Fitting a nanobody to the helices of dihydroneopterin aldolase

A surface that mixes greasy side chains with charged ones poses two problems at once: a binder must cover the hydrocarbon closely, yet avoid cutting charges off from water without giving them a partner. This largely helical site on a Sphingomonadaceae dihydroneopterin aldolase is such a surface, with alanine, valine and leucine among histidine, arginine and aspartate.

The target sequence: MPLQLKAAADRRPAAAVEPRRIEMTQKIIVRDIRLAADIGVYAHEIGRLQALTVHVALQVLAQKSDRLADTIDYNVIVAHASALATQRIDLIETFAQRLALACLDHPPVLEVEVQVEKPGALANGMASAQVVMKAL

The starting nanobody (VHH): QVQLVESGGGLVQPGGSLRLSCVASGFTVRSYNMNWFRQAPGKEREFVAGVAANTDYTYYADSVKGRFTVSRDDAKNTVYLQMNSLKPEDTGVYYCKRLDLYSFENLWGQGTQVTVSS

Backbone model:
Amino acid sequence: MPLQLKAAADRRPAAAVEPRRIEMTQKIIVRDIRLAADIGVYAHEIGRLQALTVHVALQVLAQKSDRLADTIDYNVIVAHASALATQRIDLIETFAQRLALACLDHPPVLEVEVQVEKPGALANGMASAQVVMKAL
Amino acid sequence: QVQLVESGGGLVQPGGSLRLSCVASGFTVRSYNMNWFRQAPGKEREFVAGVAANTDYTYYADSVKGRFTVSRDDAKNTVYLQMNSLKPEDTGVYYCKRLDLYSFENLWGQGTQVTVSS
Repeated sequence: MPLQLKAAADRRPAAAVEPRRIEMTQKIIVRDIRLAADIGVYAHEIGRLQALTVHVALQVLAQKSDRLADTIDYNVIVAHASALATQRIDLIETFAQRLALACLDHPPVLEVEVQVEKPGALANGMASAQVVMKAL
Repeated sequence: QVQLVESGGGLVQPGGSLRLSCVASGFTVRSYNMNWFRQAPGKEREFVAGVAANTDYTYYADSVKGRFTVSRDDAKNTVYLQMNSLKPEDTGVYYCKRLDLYSFENLWGQGTQVTVSS
């Protein structure tokens, strides 16, 4: 048997080594944004600023750098909430929707969760609204 | 009534610069996120750059970071896109866009053509 044929039979290809696949998502969370807003539909609420506590969580594309310019600045999220608080909005659900849209309108943002708490809404307990929006 | 009008497009050689303008009427640009998109022939519209409502915070697609700068002039109710170090792949129609947070509707301009070729 020729040595060449034996050497060729012994030269099986090495198994391909594939890089480990890692998926990463990142969340930016801003809690306890405290606002005074003209909100609510009952007569005793109209014309009075109501305290709101707002929480925002954003799912963003994972960034490959340690730079503020390559992610969303959490101060922008607070600025969106503050700007909405200067406007008359009847329902906390609507406030949450508009804030979620303003945040989602930043293209690196894949998903937004907004929770709006209205501590003065009930004599006993806390009323809140939560909205989740995803970029499609 | 409400309107966005882009201008400043043209033909430029690779490595050149252009400055696009987006003039708004019927609303205040500072009150909304103002975003630039572009569309090459046969491709979907893609995000380029934007400026966040009520802030000076700007954000960019990876493909244009370091080359493009978005800015806003509140007095002129205008958004700008400064495009430097232009490449053939930057060719397309450039649009500015506003999302209305009350109606959930997008407002688009008619677009301005940018062509980068030797």

All structures and changes in binding described here came from prediction, not experiment. Residues are numbered sequentially along each chain, not by an antibody scheme. A script made each variant from the best design so far, called the parent sequence.

N33L + N54Y ranked far worse than the starting design. Binder Asn33, in CDR1, had hydrogen-bonded to target Asp105 and the backbone of Ala102, while Asn54 in CDR2 only grazed target Ala83. Leucine's side chain cannot form such bonds, but with no reliable model of the complex, neither edit could be singled out.

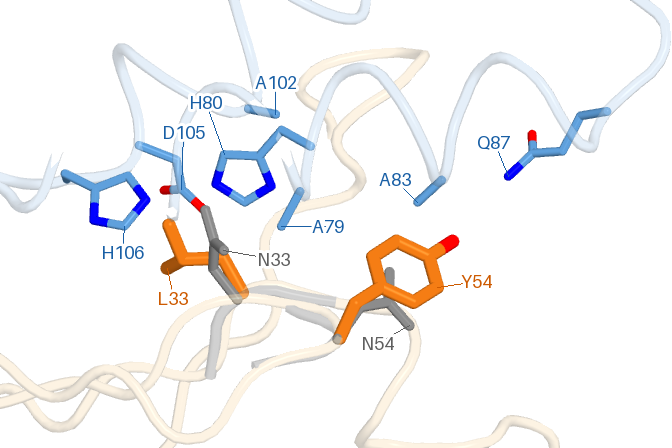
N33L + N54Y overlaid on the parent pose near target Ala83, Ala102 and Asp105, with old side chains gray, new ones orange and target residues blue. These views use one predicted model apiece and draw its polar contacts as dashes; the discussion ignores those that don't recur across predictions.

T55S + L99Y was a far poorer predicted binder. Thr55 in CDR2 had brushed target Val76 and Ala79, and Leu99 in CDR3 had rested against target Leu101 and Asp105. Tyrosine may have been too bulky there, though the variant could not be placed confidently.

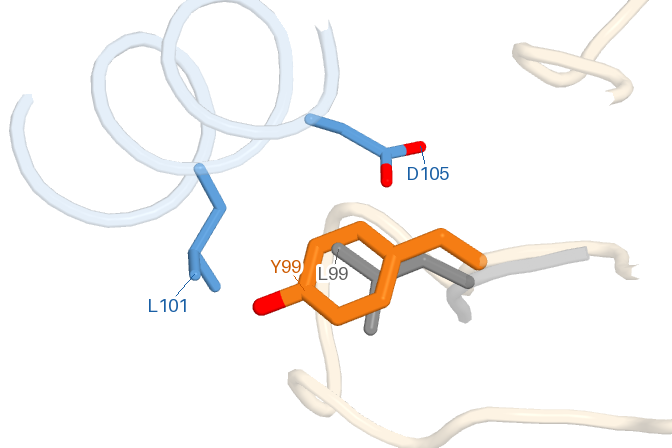
L99Y overlaid on the parent pose beside target Leu101 and Asp105.

N35P + Y59W was predicted to weaken binding greatly. Binder Asn35 had hydrogen-bonded to the backbone of target Asp105, and Tyr59 in CDR2 had lain against target His106 and Pro107. No dependable pose emerged. Proline cannot donate a hydrogen bond and can distort a strand, while tryptophan needs more room; either might have contributed.

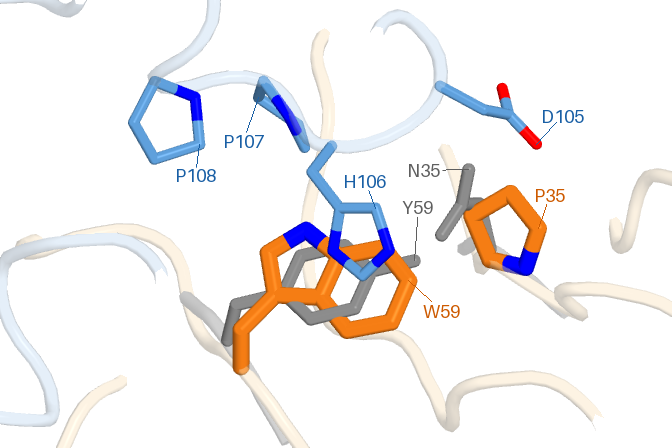
N35P + Y59W with target Asp105, His106, Pro107 and Pro108.

A53Q, in CDR2, ranked worse. The alanine had only skimmed target His80, and the glutamine variant had no trustworthy pose, so the contacts left this result unexplained.

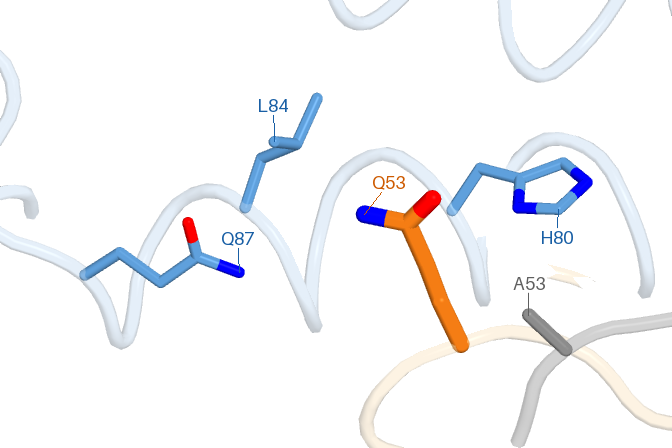
A53Q with target His80, Leu84 and Gln87.

N33T + Y102R was far inferior by the score. It replaced both the hydrogen-bonding binder Asn33 and CDR3's Tyr102, which had bonded to target Gln87 and leaned on Arg98. The new pose was uncertain, but bringing one arginine near another may have caused repulsion.

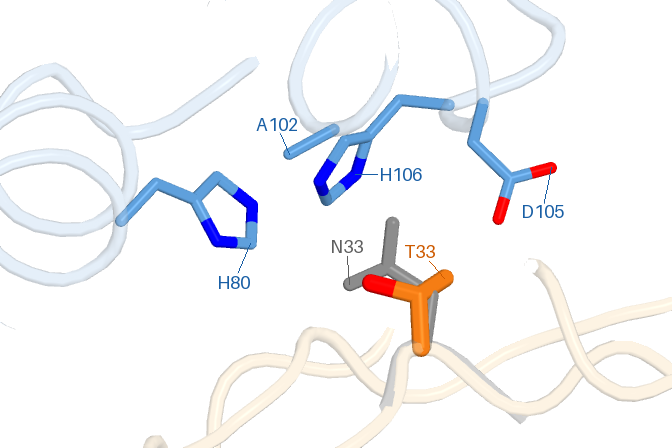
N33T overlaid on the parent pose near target His80, Ala102 and Asp105.

A52I + Y102E ranked far better and became the parent sequence. In CDR2, Ala52 had scarcely reached target Val76, His80 and His106, whereas isoleucine packed against Ala79 and His80. Binder Glu102 traded tyrosine's bond to target Gln87 for a salt bridge with target Arg98. Fuller packing and charge pairing could both have helped, but they were not tested separately.

The pose also shifted. Binder Thr55, Tyr57 and Tyr59 gained contacts with target Ala83, Ala79 and Val76, respectively, while binder Asn33 and Tyr57 lost their hydrogen bonds to the target.

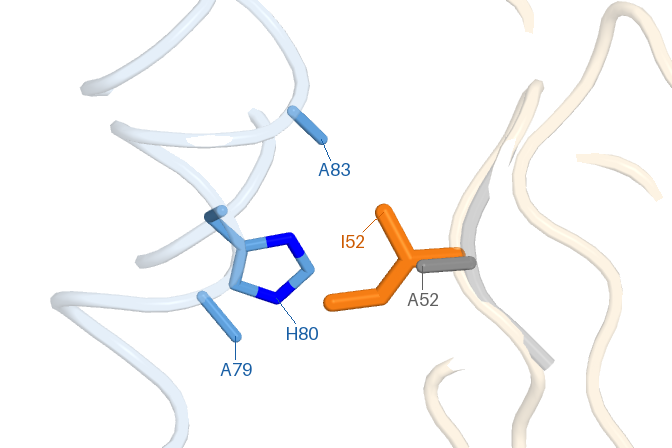
A52I near target Ala79, His80 and Ala83, with the old binder overlaid on the new pose.

A53Q, tried on this new parent sequence, was predicted to strengthen binding and was kept. Where alanine now grazed target Ala83, glutamine reached far enough to hydrogen-bond to target Gln87. The same edit had ranked worse before, so the shifted pose had probably brought a partner within range.

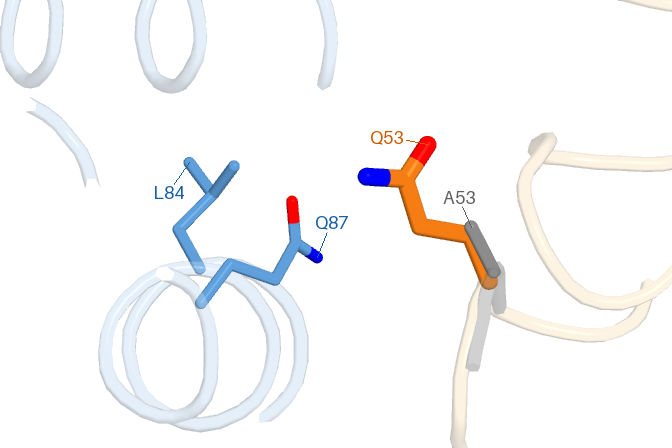
A53Q with target Leu84 and Gln87.

N54Y + Y57W, both in CDR2, made a poorer predicted binder. Tyr54 pressed against target Gln87, which asparagine had hardly met, and binder Gln53 lost its bond to that residue, perhaps through crowding. Tryptophan at 57 kept target Ala79 but exchanged the greasy Val76 for polar Asn75, plausibly a less suitable neighbor.

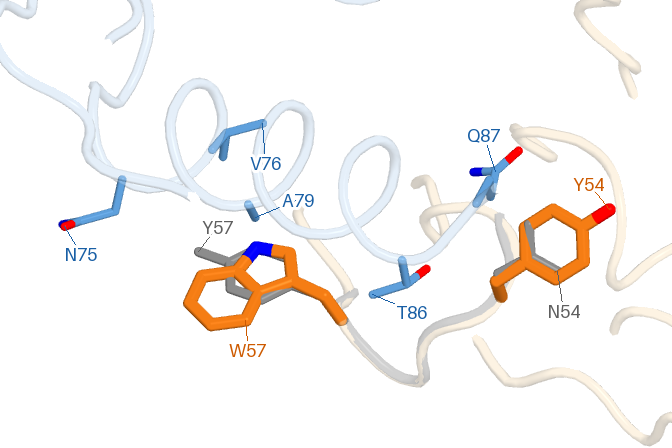
N54Y + Y57W with target Asn75, Val76, Ala79 and Gln87.

N33T + L99F ranked worse. Threonine, like asparagine, made only glancing contact with target His80, and phenylalanine kept leucine's target partners, Leu101 and Asp105. However, binder Phe47 in the framework lost target Pro107, and binder Phe104 lost target Met133. The larger ring at 99 may have unsettled the wider fit.

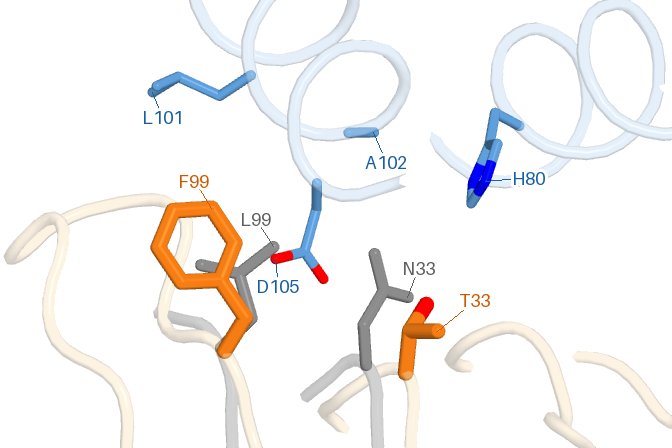
N33T + L99F with target His80, Leu101, Ala102 and Asp105.

L101F, in the binder's CDR3, was inferior by the score. Both side chains touched target Arg98, Leu101 and Ala102, but with phenylalanine, neighboring binder Glu102 lost its packing and salt bridge with Arg98. The ring apparently disturbed that pairing without finding a new partner.

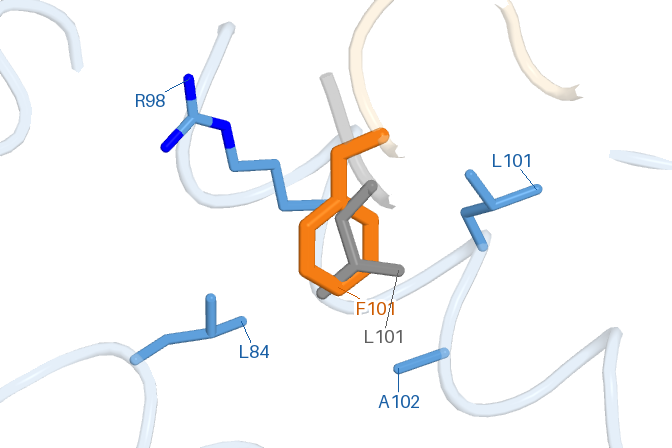
L101F with target Leu84, Arg98, Leu101 and Ala102.

Y32N + N33L, in CDR1, ranked about the same and was not kept. Neither residue at 32 made steady contact with the target. Leucine at 33 turned light touches on target His80 and Ala102 into packing, but the hydrogen bond from binder Gln53 and the salt bridge from binder Glu102 disappeared. Gains and losses may have canceled.

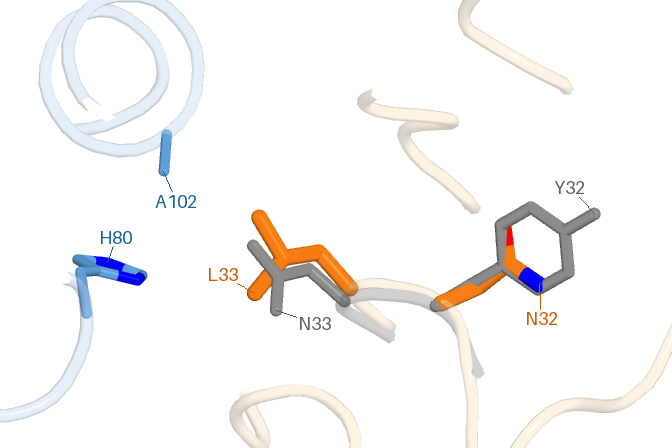
Y32N + N33L with target His80 and Ala102.

I52S + Y59N was predicted to weaken binding sharply. In CDR2, Ile52 had covered target Ala79 and His80, and Tyr59 had covered target Val76 and His106. The variant found no convincing pose, perhaps because the small polar replacements offered too little hydrophobic surface.

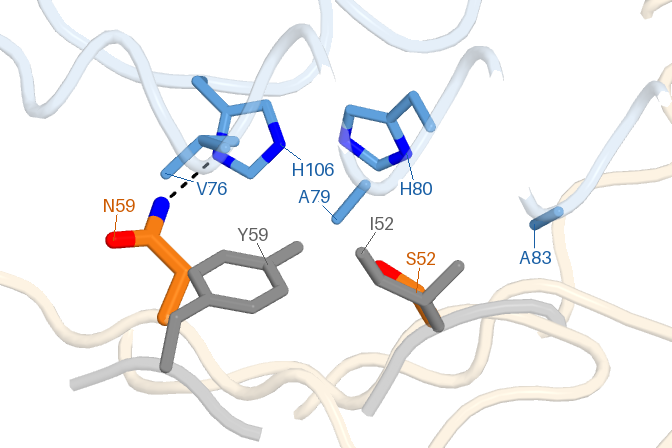
I52S + Y59N with target Val76, Ala79, His80 and His106.

With Y57K + K97L, the design ranked far worse. Binder Tyr57 had lain over target Val76 and Ala79, and Lys97 in CDR3 had formed a salt bridge with target Asp105. The edits put a charge where the target was greasy and removed one that had a partner. Either could have hurt, and the pose was too uncertain to say more.

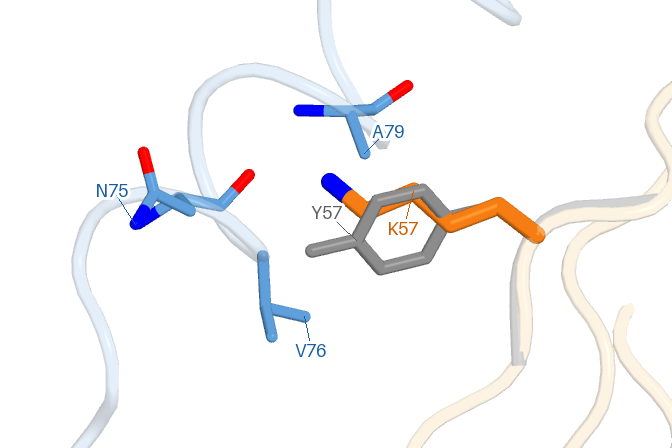
Y57K overlaid on the parent pose beside target Asn75, Val76 and Ala79.

L99I gave a far poorer predicted binder. This CDR3 side chain still met target Asp105 but no longer packed against target Leu101. Isoleucine has the same atoms as leucine but branches closer to the backbone, which suggests that shape mattered here beyond greasiness alone.

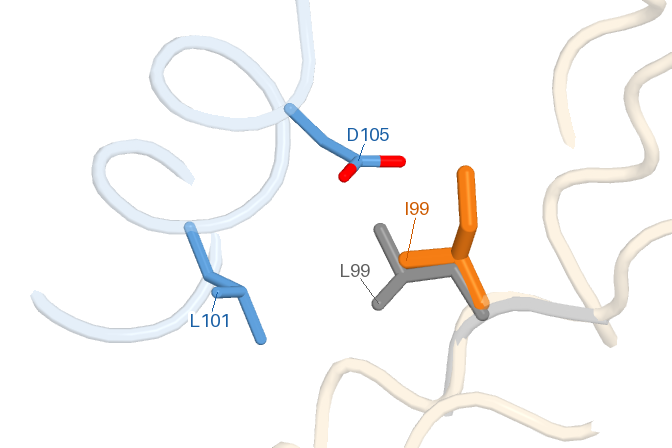
L99I with target Leu101 and Asp105.

N33I + F104M was superior by the score and was carried forward. In CDR1, isoleucine settled against target Ala102, which asparagine had merely brushed. In CDR3, flexible methionine kept target Leu101 but gave up Met133. Binder Gln53 also lost its bond to target Gln87. Closer packing at 33 may have outweighed these losses, though neither edit was isolated.

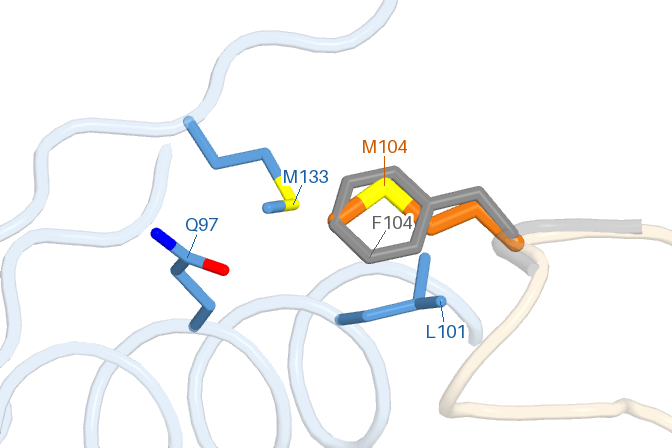
F104M with target Gln97, Leu101 and Met133.

That variant was the best overall. It carried N33I + A52I + A53Q + Y102E + F104M, ranked far better than the start and had a confidently predicted interface.

The final sequence: QVQLVESGGGLVQPGGSLRLSCVASGFTVRSYIMNWFRQAPGKEREFVAGVIQNTDYTYYADSVKGRFTVSRDDAKNTVYLQMNSLKPEDTGVYYCKRLDLESMENLWGQGTQVTVSS

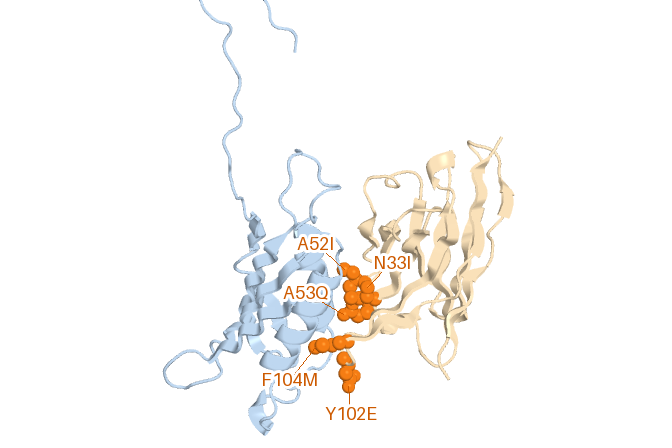
The final complex, with the target pale blue, the binder pale orange and side chains that differ from the start as orange spheres.

Against this target, the predictions favored closely fitted hydrophobic side chains over two helices. On one, binder Ile52, Thr55, Tyr57 and Tyr59 covered target Val76, Ala79, His80 and Ala83, suggesting a branched aliphatic residue at 52 and tyrosines at 57 and 59. On the other, binder Ile33, Leu99, Leu101 and Met104 covered target Leu101 and Ala102, with the clearest evidence for leucine at binder positions 99 and 101. Framework Phe47 and Asp62 added contacts with target Pro107 and Ala69.

The favored charges were complementary: binder Lys97 against target Asp105, and binder Glu102 beside target Arg98, although the latter pair showed only packing in the final model. Glutamine at 53 helped only after the pose shifted, and its hydrogen bond did not persist. The predictions disfavored aromatic rings at binder positions 99 and 101 and isoleucine at 99. On the weaker evidence of paired edits, they also argued against small polar residues at 52 and 59, a positive charge at 57 or 102, and removing the lysine at 97.